A phenylalanine on an exposed helix stands at the centre of this binding site, with a second phenylalanine beside it and polar and charged residues around the rim. The target is a polymerase beta nucleotidyltransferase domain-containing protein from Bacteroidota, and the design is a 79-residue minibinder. Every structure and outcome here is computed, not measured.

Target sequence: MISQIRDHSEEIKMICKDHFVSKLFLFGSAVNGVFKPESDLDFAVLFSEKLTPLEHGEAFFSLQNALEKLFGRKVDLISYRVVKNPIFKEELDKTKITLYAA

Starting binder: QNPNASVVAYGIDKENGGEQIVLMRRNDTGRWALTVKDKDGIVYAIPVPESIIKKYDVDSLDFADLKQIADEAEEVLNQ

Computed backbone of the complex, before any changes:
Amino acid sequence: MISQIRDHSEEIKMICKDHFVSKLFLFGSAVNGVFKPESDLDFAVLFSEKLTPLEHGEAFFSLQNALEKLFGRKVDLISYRVVKNPIFKEELDKTKITLYAA
Amino acid sequence: QNPNASVVAYGIDKENGGEQIVLMRRNDTGRWALTVKDKDGIVYAIPVPESIIKKYDVDSLDFADLKQIADEAEEVLNQ
């Protein structure tokens, strides 16, 4: 699965630029688990610090929709900043793949 | 373009540092999210399960309701 995602790297870069993304990470089963045709893709995102809450929410849902269209499957998107449990954060940081950094 | 997202509720806590919370719904899927600007100016989004939303009347949310929804959703996410 990781190689199929990397084949879209230019499209991911354009989508991230269009949605004010600072960083986009892939994690979950696509990275270190069993990935099936029906599996969801898990992404964590950081947006530009200059977005208002309204702009951030619009970008959040628009990014989710764009990634779903690109990969043809459900995307579970989280803001990286809401990851606060130290065990979850450590595992995420150890296993995540950076797909875009501004 | 994402014309398929709607603002459902908005609140500002002007008395305690100006925290802002926006509740939004993605119209095509019905998925919910809150975006928060905290008292330090940090902005982030929290996906909100429908099971949390169903406990509230979304047409009558005040800031305290929005804060409670945000806290519950954040707790669920970090299990």
């Amino acid at each position: 699965m990781i190689s199929q995602i990397r084949d879209h790297s230019e499209e991911i870069k354009m989508i991230c630029k269009d949605h004010f993304v600072s960083k986009l990470f892939l994690f979950g089963s696509a990275v270190n688990g069993v990935f099936k045709p029906e599996s969801d893709l898990d992404f964590a995102v950081l947006f530009s610090e200059k977005l208002t809450p309204l702009e951030h929410g619009e970008a959040f849902f628009s990014l989710q929709n764009a990634l779903e269209k690109l990969f043809g499957r459900k995307v579970d998107l989280i803001s990286y900043r809401v990851v606060k449990n130290p065990i979850f954060k450590e595992e995420l940081d150890k296993t995540k793949i950076t797909l875009y950094a501004a | 373009q994402n014309p398929n997202a709607s603002v459902v509720a908005y609140g500002i806590d002007k008395e305690n540092g100006g925290e802002q919370i926006v509740l939004m719904r993605r119209n095509d899927t019905g998925r919910w999210a809150l975006t928060v600007k905290d008292k330090d100016g940090i902005v982030y989004a929290i996906p909100v399960p429908e099971s949390i939303i169903k406990k509230y009347d979304v047409d009558s949310l005040d800031f305290a309701d929005l804060k409670q929804i945000a806290d519950e959703a954040e707790e669920v996410l970090n299990q």

The binder lays its sheet across the target helix carrying Phe60 and Phe61, while its second helix reaches target Val82, Lys84 and Asn85. Each step makes one mutation in the reference, the best binder so far, and is compared with it. A mutation is carried forward only if it improves on the reference.

What happens when binder Val8, in strand 1, is changed to Ile?

Result: The mutation is predicted to be harmless, and the reference stands. Neither side chain keeps contact with the target, so the extra carbon probably has nothing to bury.

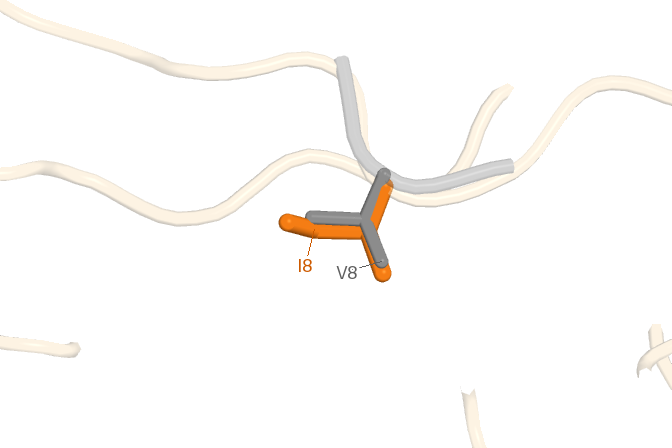
Val8 to Ile, old side chain gray and new orange, with no target residue (blue in other close-ups) near enough to draw. In every panel, a dashed line is a polar contact in that particular model; only those that persist from model to model count as bonds in the text.

How does the binder fare with Leu77 to Ile, in helix 2?

Result: The modelled interface improves, and Ile77 enters the reference. Leucine touches target Ile78 and Val82, whereas isoleucine keeps only Val82. Elsewhere, binder Arg31 trades a salt bridge with target Asp76 for a hydrogen bond to Gln64. These shifts do not clearly explain the gain.

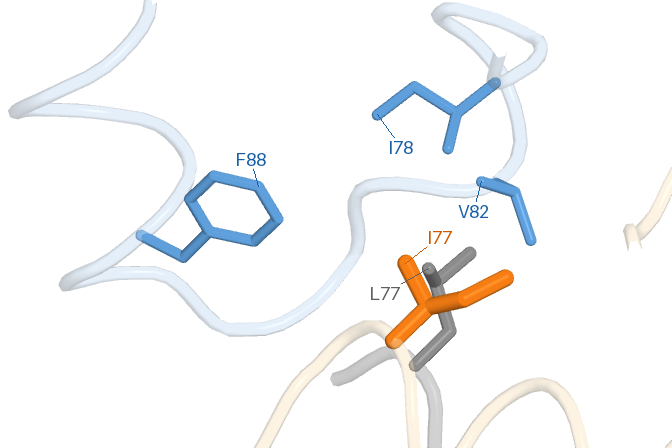
Leu77 to Ile beside target Ile78, Val82 and Phe88.

What follows from Thr35 to Tyr, in binder strand 3?

Result: The variant scores far below the reference. Threonine nestles against target Pro53 and His56 and hydrogen-bonds to the Pro53 backbone. With tyrosine the binder cannot be placed reliably, which suggests that the ring is too large for this close approach.

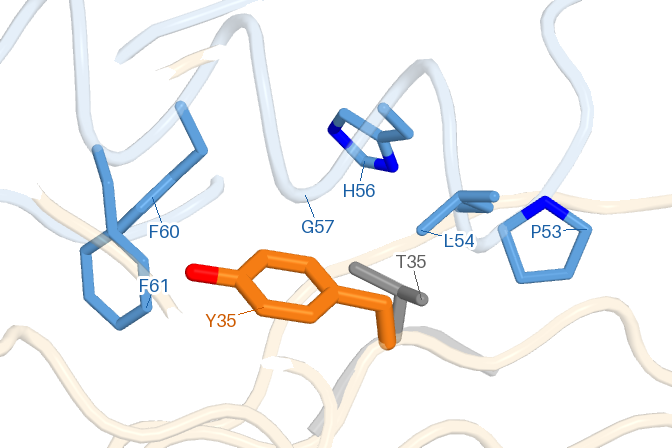
Thr35 to Tyr among target Pro53, His56, Gly57 and Phe60.

What does Asn78 to Asp do at the end of binder helix 2?

Result: It is predicted to diminish binding. Asparagine hydrogen-bonds to the target backbone at Val82, Lys84 and Asn85. Aspartate still engages Lys84 and Asn85 but loses Val82, plausibly because a carboxylate cannot donate a hydrogen bond to a backbone carbonyl.

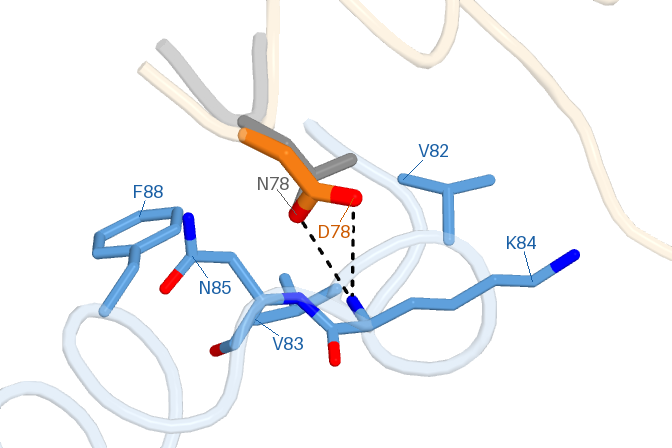
Asn78 to Asp beside target Val82, Lys84 and Asn85.

How does Asn4 to Ile, in a loop near the binder's N-terminus, compare?

Result: This step is predicted to boost binding, and Ile4 is kept. Asparagine has no lasting partner, while isoleucine rests against target Phe61, Ser62 and Asn65. It probably extends the nonpolar cover over the central aromatic ring.

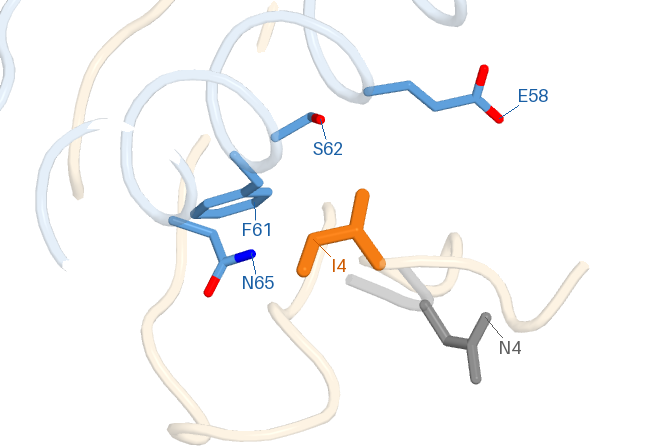
Asn4 to Ile with target Glu58, Phe61, Ser62 and Asn65.

What is the effect of Glu74 to Leu, in binder helix 2?

Result: The variant scores about level with the reference, which is unchanged. Glutamate lies against target Val82 and forms a salt bridge with Lys84. Leucine retains only the Val82 contact, so the charge pair appears dispensable, or offset by nonpolar packing.

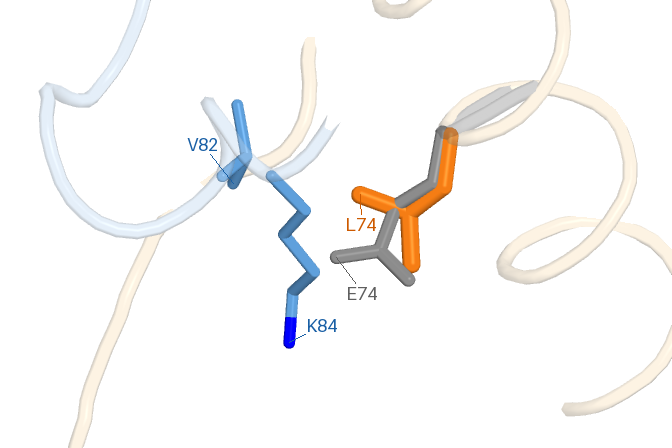
Glu74 to Leu near target Val82 and Lys84.

And what of Glu74 to Asp at the same position?

Result: The modelled interface deteriorates. Aspartate keeps the salt bridge with target Lys84 but, being a carbon shorter, no longer touches Val82. Taken with leucine, this suggests that reaching Val82 matters more than the charge.

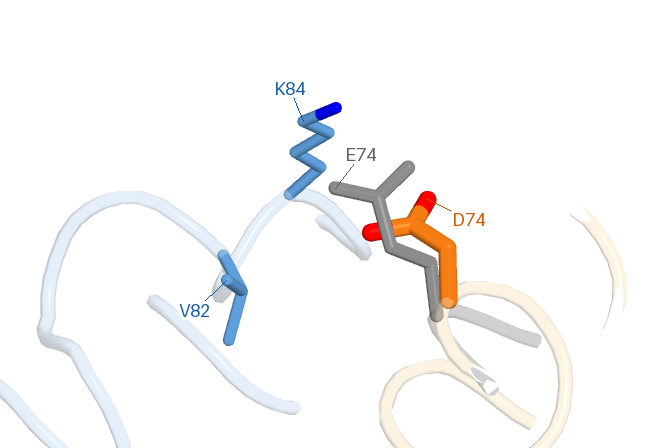
Glu74 to Asp near target Val82 and Lys84.

What happens with Pro47 to Asp, in binder strand 4?

Result: The mutation is predicted to be harmful. The proline ring sits against target Phe60 and Ile78, and aspartate holds on to neither. A carboxylate is costly to strip of water and is probably a poor match for this hydrophobic patch.

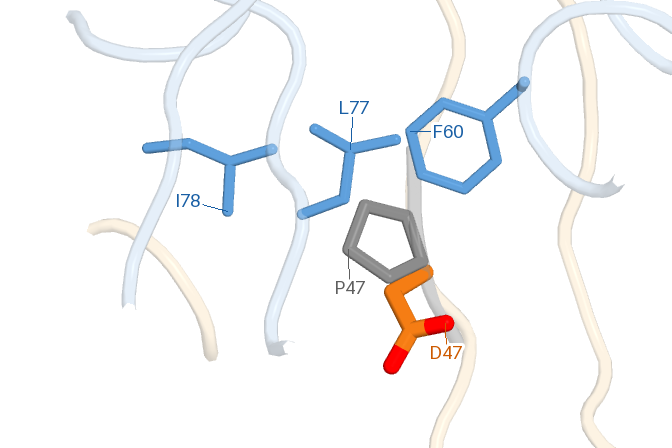
Pro47 to Asp with target Phe60, Leu77 and Ile78.

How does Asp28 to Asn, in a binder loop, turn out?

Result: Predicted binding is essentially unchanged, and Asp28 stays. Aspartate only grazes target Asn65, whereas asparagine hydrogen-bonds to it. Such a bond at the rim may be worth little more than the bond to water it replaces.

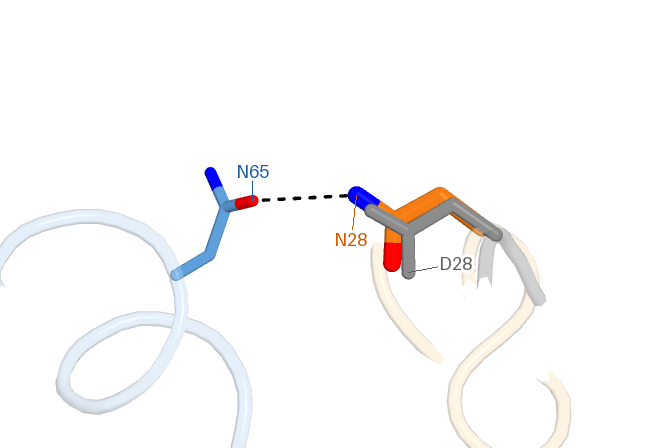
Asp28 to Asn beside target Asn65.

What comes of Arg25 to Asn, in binder strand 2?

Result: It is predicted to be harmless but is not adopted. Both residues merely brush target Phe61. Side chains alternate sides along a strand, so with binder Met24 and Arg26 facing the target, this one probably points away.

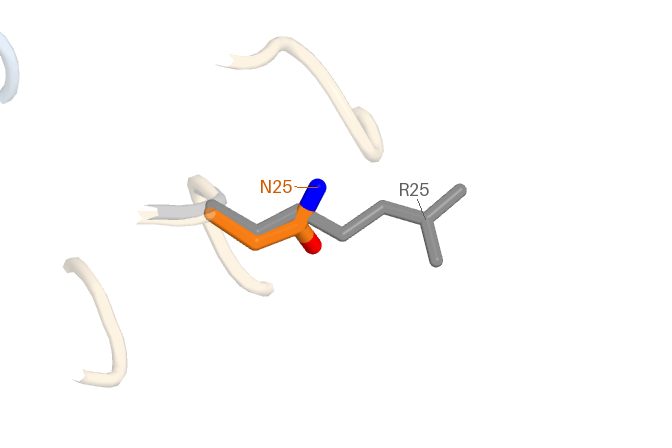
Arg25 to Asn, with no target residue close enough to show.

How does binder helix 2 respond to Glu74 to Ile?

Result: The modelled interface holds steady, and the reference keeps Glu74. Like leucine, isoleucine gives up the salt bridge with target Lys84 and preserves the contact with Val82. A medium-sized aliphatic side chain again seems an adequate substitute.

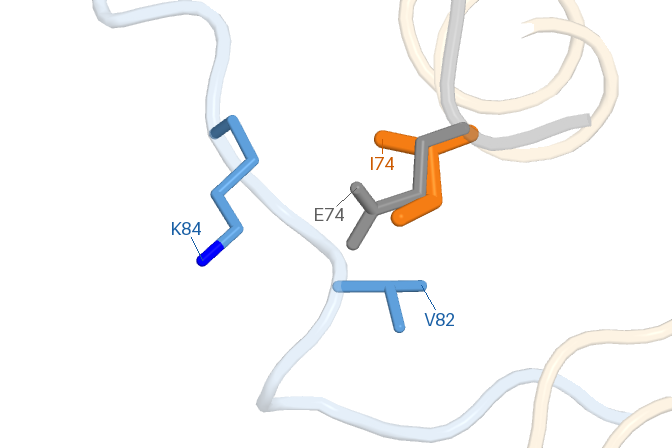
Glu74 to Ile near target Val82 and Lys84.

What if the mutation is instead Glu74 to Trp?

Result: This variant scores below the reference. Tryptophan touches target Val82 and Lys84 without forming a salt bridge, and binder Pro47 loses target Ile78. Reaching Val82 is evidently not enough, and the bulky ring may disturb the packing nearby.

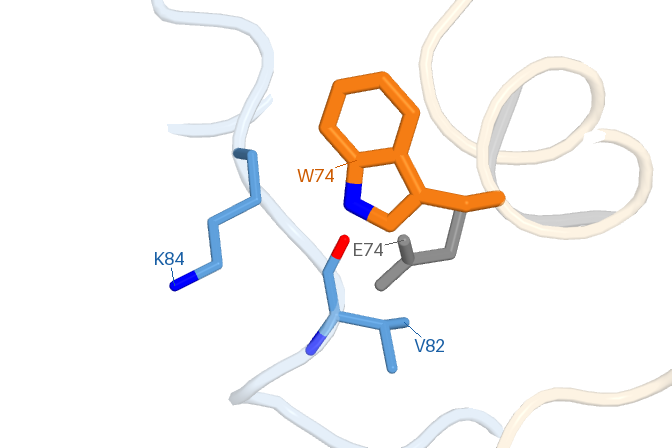
Glu74 to Trp near target Val82 and Lys84.

What does Ala45 to Ser do in binder strand 4?

Result: It is predicted to be helpful, and Ser45 joins the reference. Serine keeps alanine's contact with target Phe60, adds a hydrogen bond to His56 and makes a backbone hydrogen bond to Ser79. Binder Thr35 loses its bond to the target Pro53 backbone, but adding a hydroxyl with so little bulk apparently outweighs that.

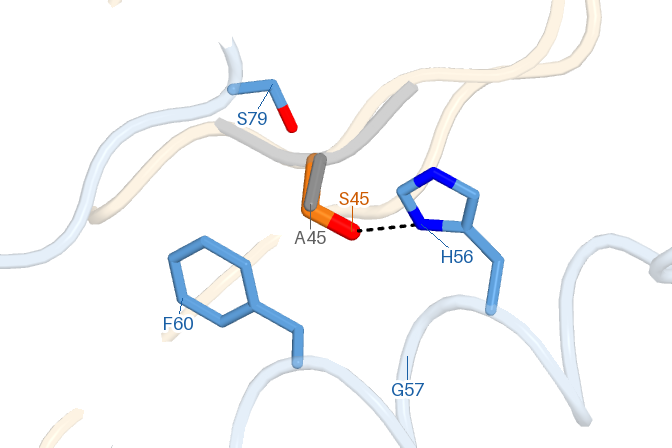
Ala45 to Ser among target His56, Gly57, Phe60 and Ser79.

How does the design fare with Arg26 to Phe, in binder strand 2?

Result: The modelled interface deteriorates sharply. Arginine lies along target Phe61 and Asn65, hydrogen-bonds to Gln64 and Asn65, and pairs with Glu68. Phenylalanine keeps the packing but none of the polar links, and binder Ile4 also loses its hold on the target. Both losses probably contribute.

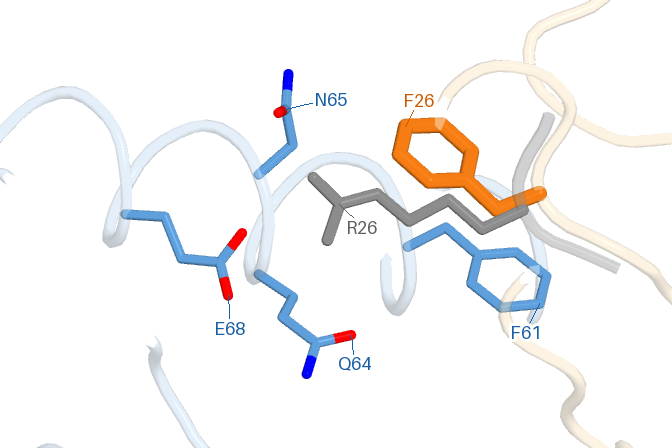
Arg26 to Phe with target Phe61, Gln64, Asn65 and Glu68.

What follows from Asn78 to Tyr, in binder helix 2?

Result: The step is predicted to diminish binding. Hydrogen bonds to the target backbone at Val82, Lys84 and Asn85 persist, and tyrosine reaches Phe88. However, packing against Lys84 and a bond from the binder's own backbone to Asn85 disappear. The compact amide may simply fit this loop better.

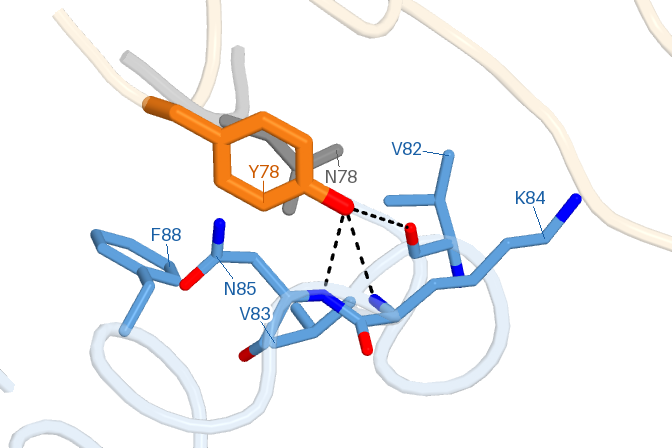
Asn78 to Tyr beside target Val82, Lys84, Asn85 and Phe88.

What is the effect of Ile42 to Val, in binder strand 4?

Result: The two designs score about the same, so Ile42 remains. Either side chain leans on target Arg81, suggesting that isoleucine's extra carbon adds little.

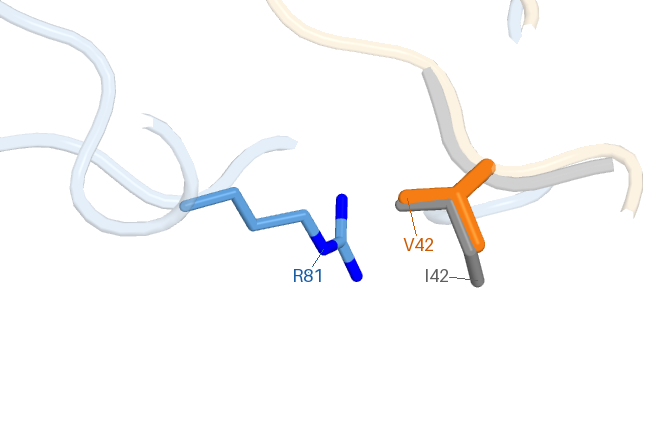
Ile42 to Val beside target Arg81.

How does Arg31 to Leu, in binder strand 3, compare?

Result: The mutation is predicted to be harmless, and the reference stands. Arginine pairs with target Glu68, touches Lys74 and hydrogen-bonds to the Val75 backbone, while leucine only skims Phe61 and Gln64. The contacts do not explain this tolerance, though binder Arg26 still offers Glu68 a partner.

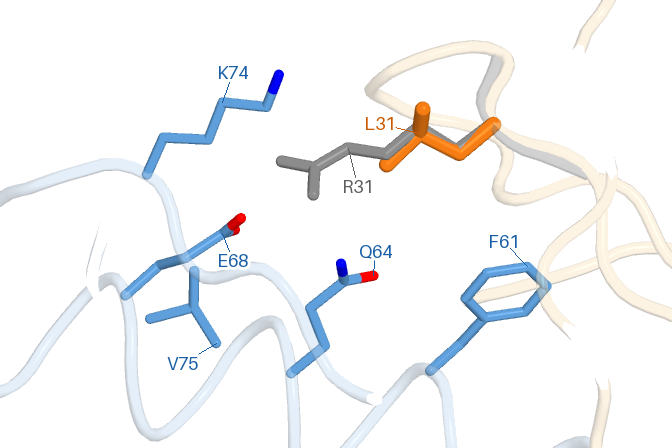
Arg31 to Leu with target Phe61, Gln64, Glu68, Lys74 and Val75.

What happens with Ser45 to Tyr, in binder strand 4?

Result: It is predicted to be very harmful. Tyrosine still touches target Phe60 but loses the hydrogen bonds to His56 and Ser79. Binder Met24 also parts from target Glu58, and binder Ile46 and Glu74 from Val82. Since alanine and serine both fit here, the large ring probably wedges the surfaces apart.

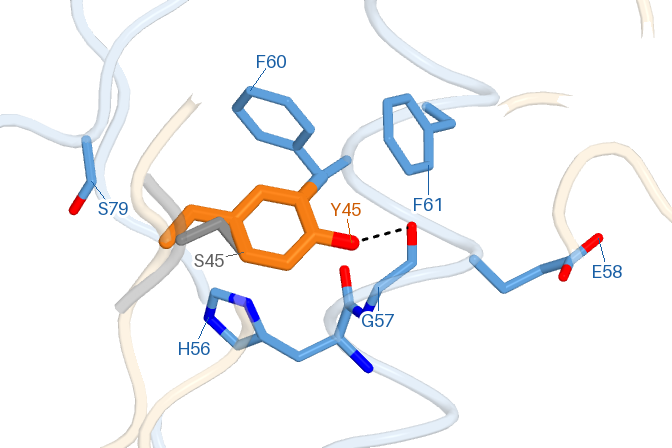
Ser45 to Tyr among target His56, Glu58, Phe60 and Ser79.

The best design carries Leu77 to Ile, Asn4 to Ile and Ala45 to Ser. It scores far above the start, and its interface is predicted with confidence.

Final binder: QNPIASVVAYGIDKENGGEQIVLMRRNDTGRWALTVKDKDGIVYSIPVPESIIKKYDVDSLDFADLKQIADEAEEVINQ

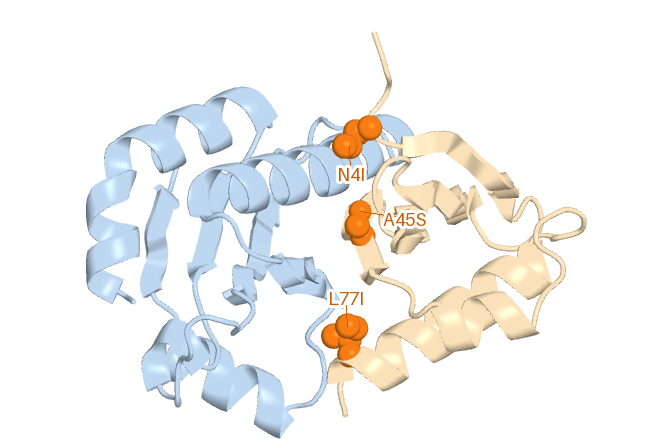
The final complex, target pale blue and binder pale orange, with side chains that differ from the start as orange spheres.

Against this target, the predictions favor nonpolar cover over Phe60, Phe61 and their surroundings. Binder Ile4 supplies it at Phe61 and Pro47 at nearby Ile78, alongside the untested Ala5, Met24 and Ala33. Where the sheet meets target His56, they favor small hydroxyl-bearing side chains, Thr35 and Ser45. Polar partners appear to matter at binder position 26, where arginine engages target Gln64, Asn65 and Glu68, and at position 78, where asparagine bonds to the target backbone at Val82, Lys84 and Asn85.

Beside target Val82, isoleucine is preferred to leucine at binder position 77, and position 74 suits a medium-sized side chain that reaches the valine, charged or not. Binder positions 8, 25, 28, 31 and 42 tolerate the mutations tried. The predictions argue against aspartate at 47, 74 and 78, against large aromatics at 74 and 78, and most strongly against aromatic rings at 26, 35 and 45.